User: The target is ribosome maturation factor RimM from Eubacteriales.

Target sequence: MIRKLLLVGEVQGAHGVRGELSIEVFSDDKRRFKPGLSLICCSDSGETERKVESVNFSSKGAILGLSGITSREEALKQRGTQLFVRREDGLPLSENEYYTADLIGLHVFDREYGELGKLTDMFDTGAHYVLLVEKAGEADLLIPFIRQNIVEIDQQNERIRVKLPDGLYELYRRSNQ

Starting minibinder: RREKLRRIARQIIAGAEAVSGEDINLSEEELERLMDAVEREMRRAANAGPRVRISVLSEDEGSYFLDFIERVLRSR

The predicted pose of the binder on its target:
């Protein structure tokens, strides 16, 4: 499913006294945060579009000044707010590159084993991402996101076709006991 | 949720054992750290804007799960 909004950060708290926010960054390039960027700020109280007015980077993430938030008291109220960008403001995709948000939710198939389930989660191991594939009544599969395992990604039909390495299905989904 | 993370962590360990051929015995504290790392990385990926590419890697030169476990345990 093609996502219209991409989650790029979450407010961790206030920074300073002028309304700046300490942000946990979910983007693979924190420098995408620049003055003028429009963020969709989502909280329990709804959505508000704000522009980035200032940016400072830290080892832990980013410190943002956002339009309309000018005091520490206002900033403290933003804790937990999720920050999205519109898809057209997403970082560019190269060949064979995907947003992780577009892969979550796809249905996973293998020629030998048939439908393996739904890709519900992904995580980065440092070397490569791993796909978590869930199917009701079955143990989860952990599939490395590498070329030898991935045959085809069909976003229009919401499908990924894989070729599981020998022994992987039996490792996780053996049900003879 | 904690039980699901424990199952995933054990599956990561099982994958590393299958590749390395060695038993991997983590203390409860080490297992908890692995679970925390998995949860953090999954949250970073969910509905998020990270870009991922299908990697070209020699299958025989490394264990993705073993490397992950070692990175997590080396970090304090």
């Amino acid at each position: 499913m093609i996502r219209k909004l991409l989650l790029v950060g979450e407010v961790q708290g206030a920074h300073g006294v002028r309304g700046e926010l300490s942000i946990e960054v979910f983007s693979d390039d924190k420098r995408r945060f620049k003055p003028g960027l429009s963020l969709i700020c989502c909280s329990d109280s709804g959505e508000t579009e704000r522009k980035v007015e200032s940016v400072n980077f830290s080892s832990k993430g980013a410190i943002l000044g956002l339009s309309g938030i000018t005091s520490r008291e206002e900033a403290l109220k933003q804790r937990g707010t999720q920050l999205f960008v519109r898809r057209e403001d997403g970082l560019p995709l190269s060949e064979n590159e995907y947003y992780t948000a577009d892969l979550i939710g796809l249905h996973v198939f293998d020629r030998e084993y048939g439908e393996l389930g739904k890709l519900t989660d992904m995580f980065d191991t440092g070397a490569h991402y791993v796909l978590l594939v869930e199917k009701a009544g079955e143990a989860d599969l952990l599939i490395p996101f590498i070329r030898q395992n991935i045959v085809e990604i069909d976003q229009q039909n919401e499908r990924i076709r894989v070729k599981l390495p020998d022994g992987l299905y039996e490792l996780y989904r053996r049900s003879n006991q | 949720r904690r039980e699901k993370l424990r199952r995933i962590a054990r599956q990561i360990i099982a994958g590393a054992e299958a590749v390395s051929g060695e038993d991997i015995n983590l203390s409860e504290e080490e297992l908890e750290r692995l679970m925390d790392a998995v949860e953090r990385e999954m949250r970073r990926a969910a509905n998020a804007g990270p870009r991922v590419r299908i990697s070209v890697l020699s299958e025989d030169e490394g264990s993705y799960f073993l490397d992950f476990i070692e990175r997590v345990l080396r970090s304090r």

Expert: Every structure and binding outcome here is predicted rather than measured.

User: The first step changes the binder by I12K+A18N+R43H+R44N. What happens?

Expert: It ranks far worse than the parent sequence, meaning the best design so far. In the parent, I12 and A18 on helix 1 touch target F123 and L171. On helix 2, R43 forms salt bridges with target E10 and E24, and both arginines lie against target F26. The variant cannot be placed reliably, so no single change can be blamed.

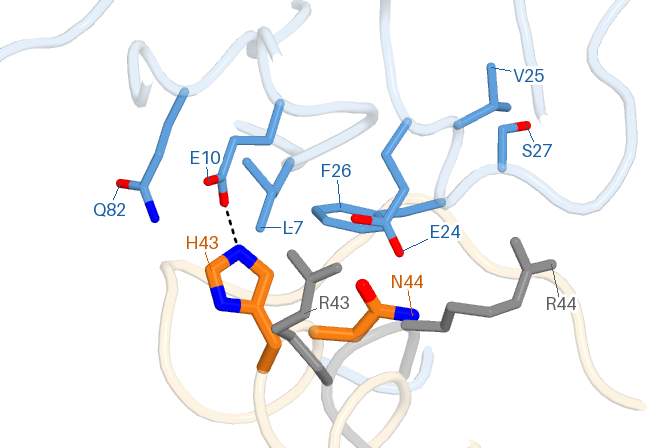
R43H+R44N near target E10, E24 and F26, with old side chains gray, new ones orange and target residues blue. Only one of the repeated predictions is pictured each time, with dashes for its possible hydrogen bonds; the text follows the consensus of the predictions, so the two can differ.

User: What about I8V+E41W+V52I+I54V?

Expert: Predicted binding is much weaker. The three aliphatic replacements keep their partners, with loop residue I52 adding target M122, while W41 on helix 2 covers target F123 and D124. Elsewhere, binder R43 loses target E24 and F26, and binder P50 loses a backbone hydrogen bond to target T100. The contacts single out no culprit.

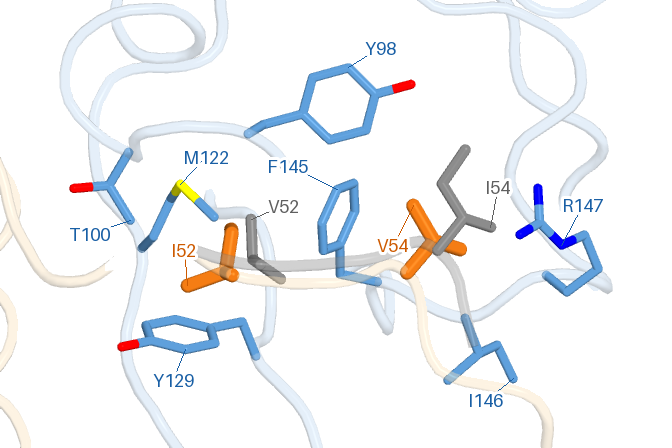
V52I+I54V among target Y98, Y129, F145 and I146.

User: And M42R+L57F?

Expert: This ranks far worse. M42 on helix 2 rests against target D121 and F123. Arginine keeps F123 and forms a salt bridge with D121, but binder K4 loses its own bridge there, so one charge pair may simply displace another. Loop position 57 hardly reaches the target with either side chain.

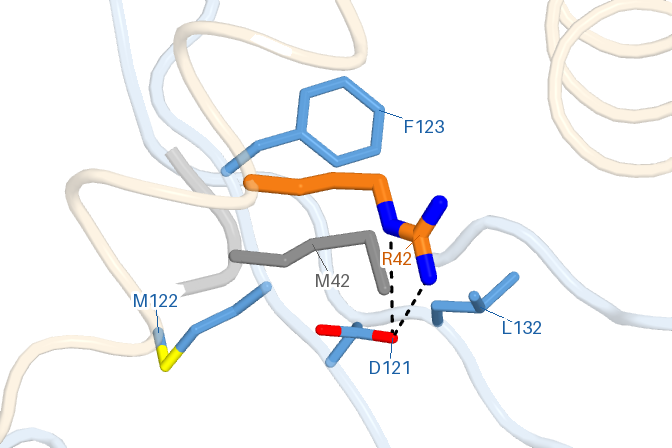
M42R beside target D121, M122 and F123.

User: How does F65H+R71E fare on helix 3?

Expert: It is predicted to bind far more weakly. Binder F65 sits against target V130 and L142, whereas the more polar histidine only grazes L142. Binder R71 hydrogen-bonds to the backbone of target T125, and glutamate finds no lasting partner. Either loss could matter.

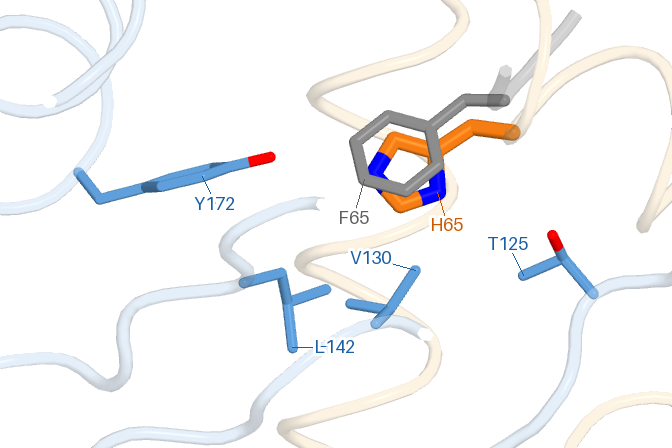
F65H near target T125, V130 and L142.

User: What does F65W do alone?

Expert: It ranks about the same, so the parent sequence stays. Tryptophan keeps target V130 and L142 and extends to F123 and T125, suggesting room for a larger aromatic ring. Binder R43 loses its salt bridges, which may offset that gain.

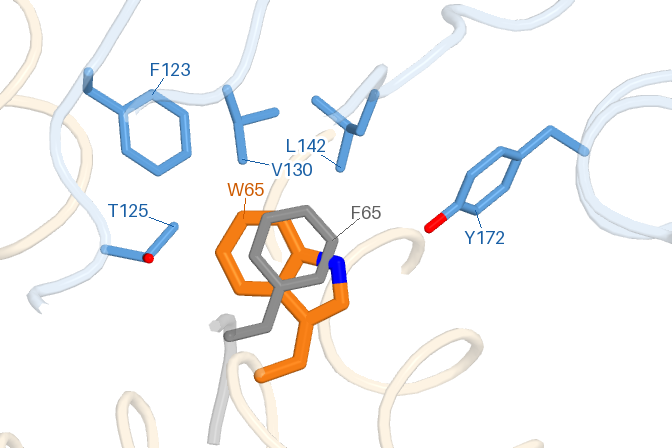
F65W with target F123, T125, V130 and L142.

User: What about Q11A on helix 1?

Expert: It ranks better and becomes the parent sequence. Alanine gives up glutamine's hydrogen bond to the backbone of target D140 but stays against target L142 and Y172. Binder R7 now forms a salt bridge with D140, so the shorter side chain may make room for that pairing.

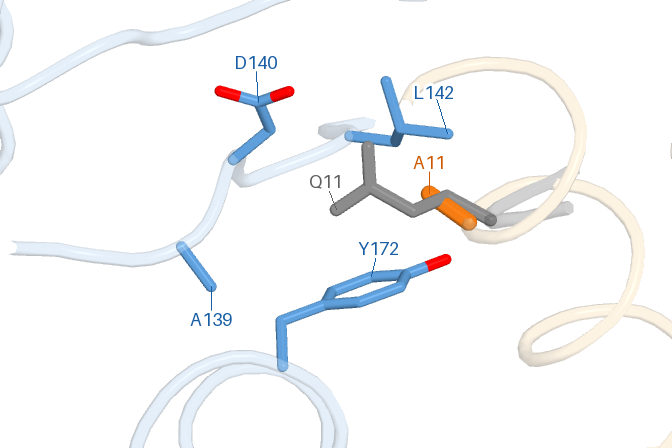
Q11A beside target D140, L142 and Y172.

User: How does I8V+G15Q+N47G+A48E compare?

Expert: Predicted binding is stronger, and all four changes carry forward. In the loop, A48 touches target L6 and L7; glutamate reaches target V8, L91 and Y99 and forms a salt bridge with target R32. Binder G47 gives up asparagine's contact with target F26 and gains a backbone hydrogen bond to target A101. On helix 1, the new valine adds target F123 and L142, and Q15 settles against target L171. This step alone cannot divide the credit.

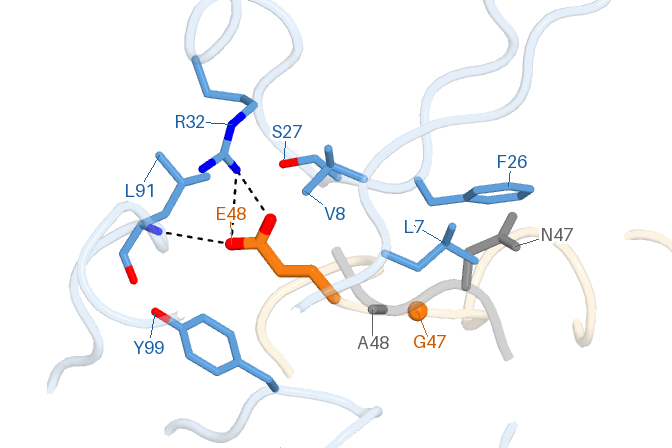
N47G+A48E near target L7, R32, L91 and Y99.

User: What comes of K4E+R7K+E41L+V52L?

Expert: The design ranks far worse. On helix 1, K4 and R7 pair with an acidic target patch of D121, E134 and D140. Neither replacement holds a contact, and glutamate is plausibly repelled. Binder L41 only skims target F123, and L52 trades side-chain contact with target Y98 for M122, so these may contribute too.

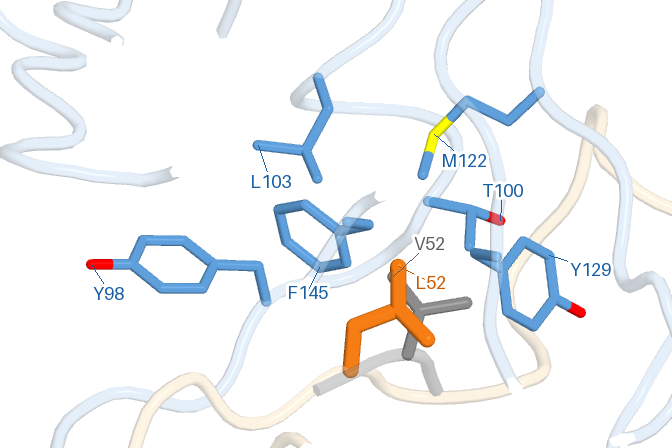
V52L among target Y98, M122, Y129 and F145.

User: And the loop changes I54A+L57F?

Expert: The pair is predicted to bind more tightly and joins the parent sequence. Alanine keeps target F145, I146 and R147 but loses I150, while phenylalanine drops leucine's contact with I146. Binder P50 gains contact with target T100, but the contacts do not readily explain the improvement.

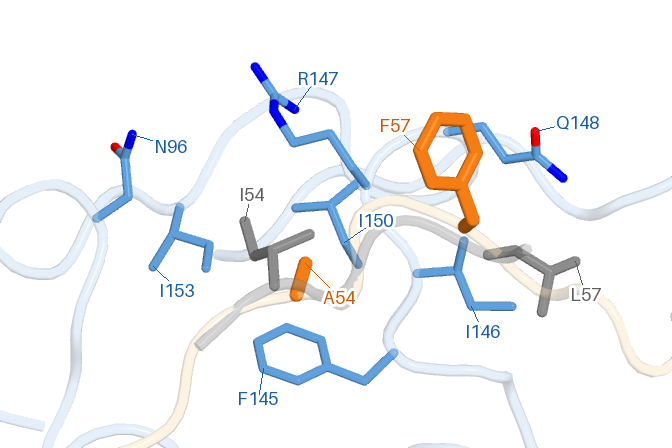
I54A+L57F near target F145, I146, R147 and I150.

User: What happens with V56W+Y64S?

Expert: It ranks worse. Loop residue W56 lies along target R147 and Q148, where valine only brushes R147. On helix 3, S64 hydrogen-bonds to target H128 but lacks tyrosine's contact with target P144. Losing that ring may cost more than the new contacts return.

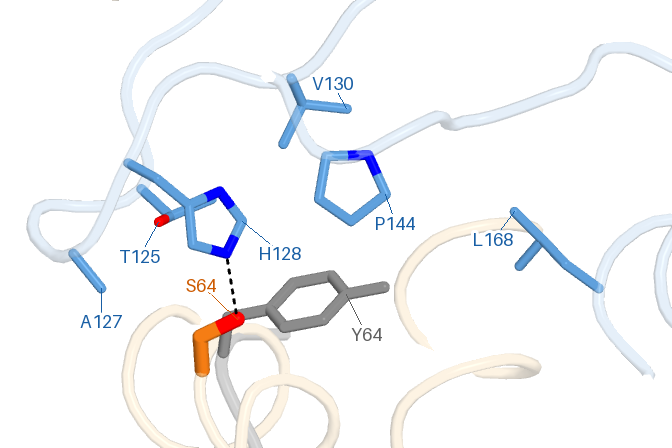
Y64S beside target H128 and P144.

User: How about G47D+P50A?

Expert: Predicted binding is weaker. Binder G47 makes backbone hydrogen bonds with target T100 and A101, which aspartate loses. Alanine replaces proline's packing against target T100 and Y129 with hydrogen bonding to T100. Glycine's flexibility and proline's rigidity may both help shape this loop.

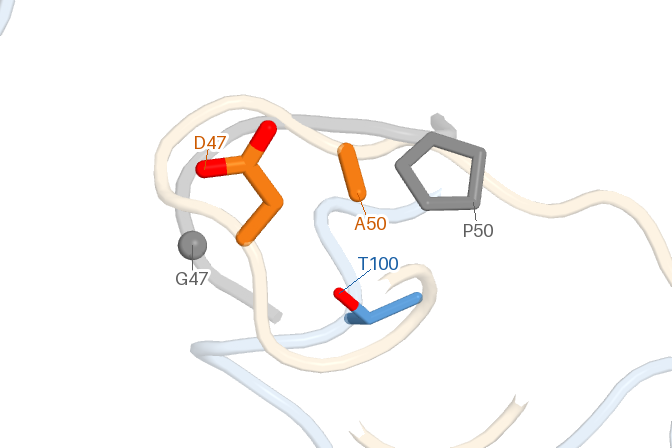
G47D+P50A near target T100, with the old binder laid onto the new pose.

User: What does E48A do by itself?

Expert: It ranks worse. Alanine keeps the backbone hydrogen bond with target L7, but loses the salt bridge to target R32, hydrogen bonds to target S27 and L91, and contact with target V8 and Y99. As a lone change, it suggests that glutamate's length and charge help anchor the loop.

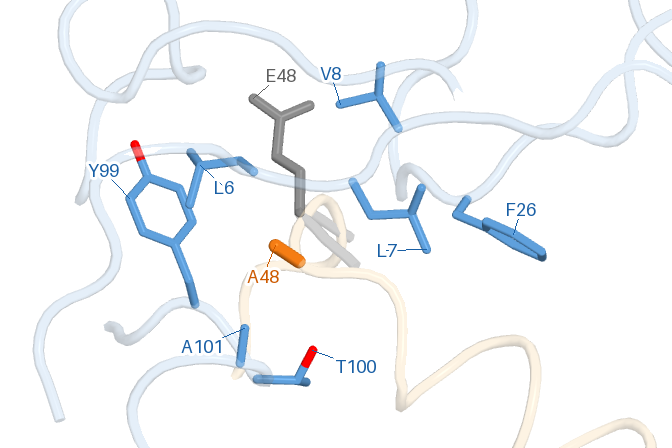
E48A among target L6, L7, V8 and Y99.

User: And V38N+E41F on helix 2?

Expert: It is predicted to bind much more weakly. Position 38 stays at the fringe of target F123, and phenylalanine keeps glutamate's F123 contact while adding target D124. These contacts explain little, though asparagine's low helix propensity could play a part.

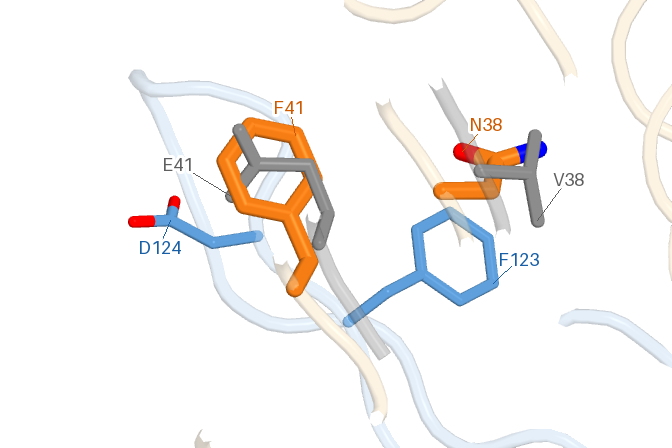
V38N+E41F beside target F123 and D124.

User: Where does K4N+S58E+D60N+F68I land?

Expert: It ranks far worse. Neutral asparagine loses binder K4's salt bridges to target D121 and E134. In the loop, E58 loosens from target I146, and N60 loses a marginal contact with target A127. On helix 3, I68 only grazes target T125, where phenylalanine rests, and R71 loses its hydrogen bond there. The cost may be spread across these sites.

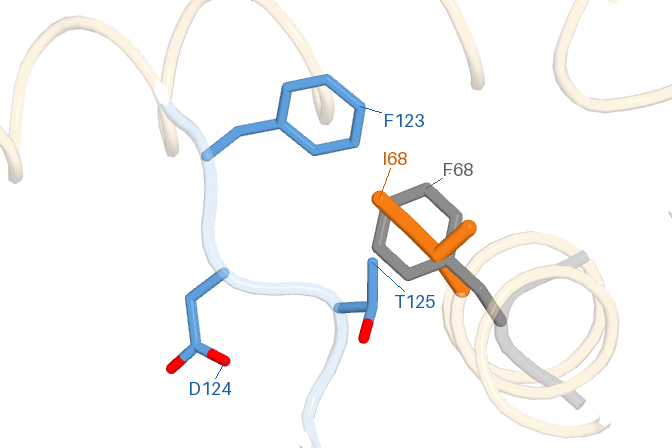
F68I near target F123, D124 and T125.

User: What about V38N+M42S+E48R+S58R?

Expert: Predicted binding is far weaker. The changes remove binder M42 from target D121 and F123, reverse the charge facing target R32, and put a long side chain where serine meets target I146. No dependable pose emerges, so the new contacts are unknown.

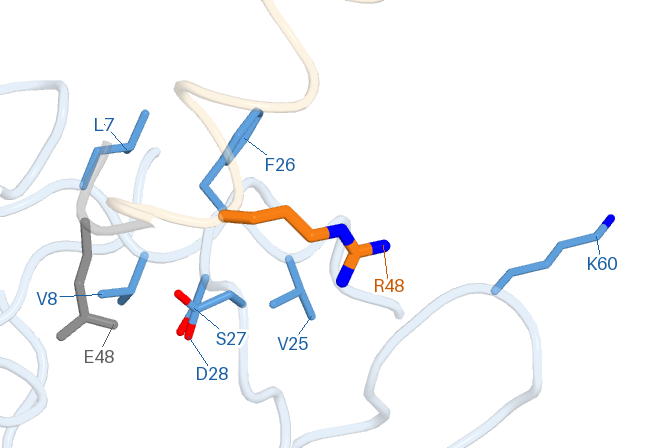
E48R near target L7, F26 and S27, with the variant laid onto the earlier design's pose.

User: And E48R alone?

Expert: That ranks worse. Arginine leaves glutamate's site by target R32, L91 and Y99 and lies against target A101, close to the like charge of target R3. Together with E48A, this suggests the site prefers an acid, and length alone is not enough.

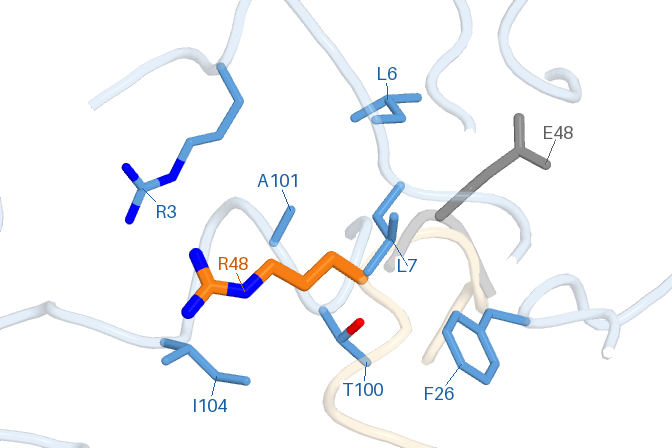
E48R with target R3, T100 and A101.

User: How does A45R+E48A fare?

Expert: It is predicted to bind far more weakly. R45, at the end of helix 2, keeps alanine's backbone hydrogen bond to target T100 and adds target M122 and Y129, while A48 again forfeits glutamate's side-chain network. The drop exceeds that of E48A alone, so arginine seems to be a burden in this pairing despite its added contacts.

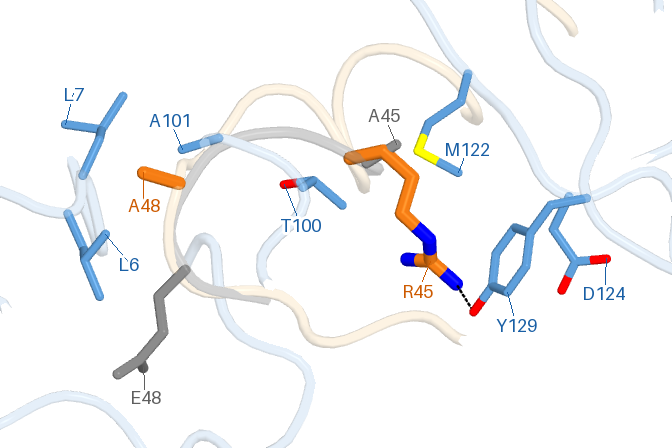
A45R+E48A near target L7, T100, M122 and Y129.

User: What happens with A11V+G47L?

Expert: It ranks far worse. On helix 1, V11 still touches target L142 and Y172 but loses the backbone hydrogen bond to Y172. Loop residue L47 meets target L7 and loses glycine's hydrogen bonds to target T100 and A101. Either position may accommodate a branched side chain poorly.

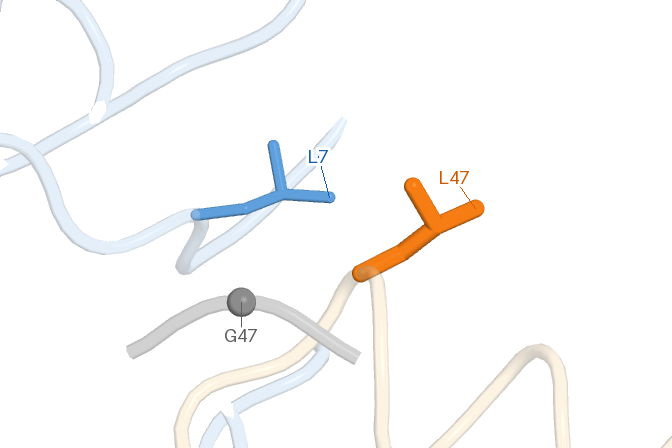
G47L beside target L7, with the old binder laid onto the new pose.

User: Which design is best overall, and what does this target want?

Expert: The best carries I8V+Q11A+G15Q+N47G+A48E+I54A+L57F and ranks far better than the start, with a confidently predicted interface.

Final sequence: RREKLRRVARAIIAQAEAVSGEDINLSEEELERLMDAVEREMRRAAGEGPRVRASVFSEDEGSYFLDFIERVLRSR

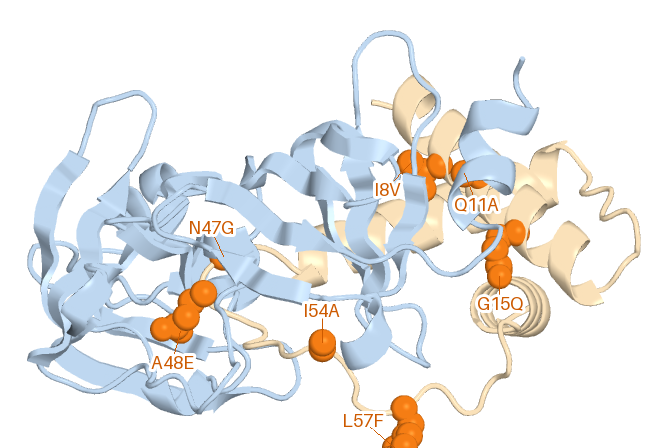
The whole final complex, with the target pale blue, the binder pale orange and side chains that differ from the start as orange spheres.

The predictions favor a binder loop with glutamate at 48 facing target R32, and a small alanine at binder position 11 against target L142 and Y172. Single changes support both choices.

Other preferences rest on combined changes or contacts alone. In the loop, they are flexible G47, rigid P50, R51 paired with target D28, and compact V52 and A54 against target F145. On the helices, positive K4, R7 and R43 meet the target's acidic patches, while nonpolar V8, I12 and M42 surround target F123. Aromatic side chains at binder positions 64, 65 and 68 cover target H128, V130 and T125, with tryptophan tolerated at 65.

The predictions argue against alanine or arginine at 48 and, less directly, against removing those positive charges or aromatic rings, placing aspartate or leucine at 47, arginine at 45, or large hydrophobic side chains at 41. Extra contacts alone do not ensure stronger predicted binding.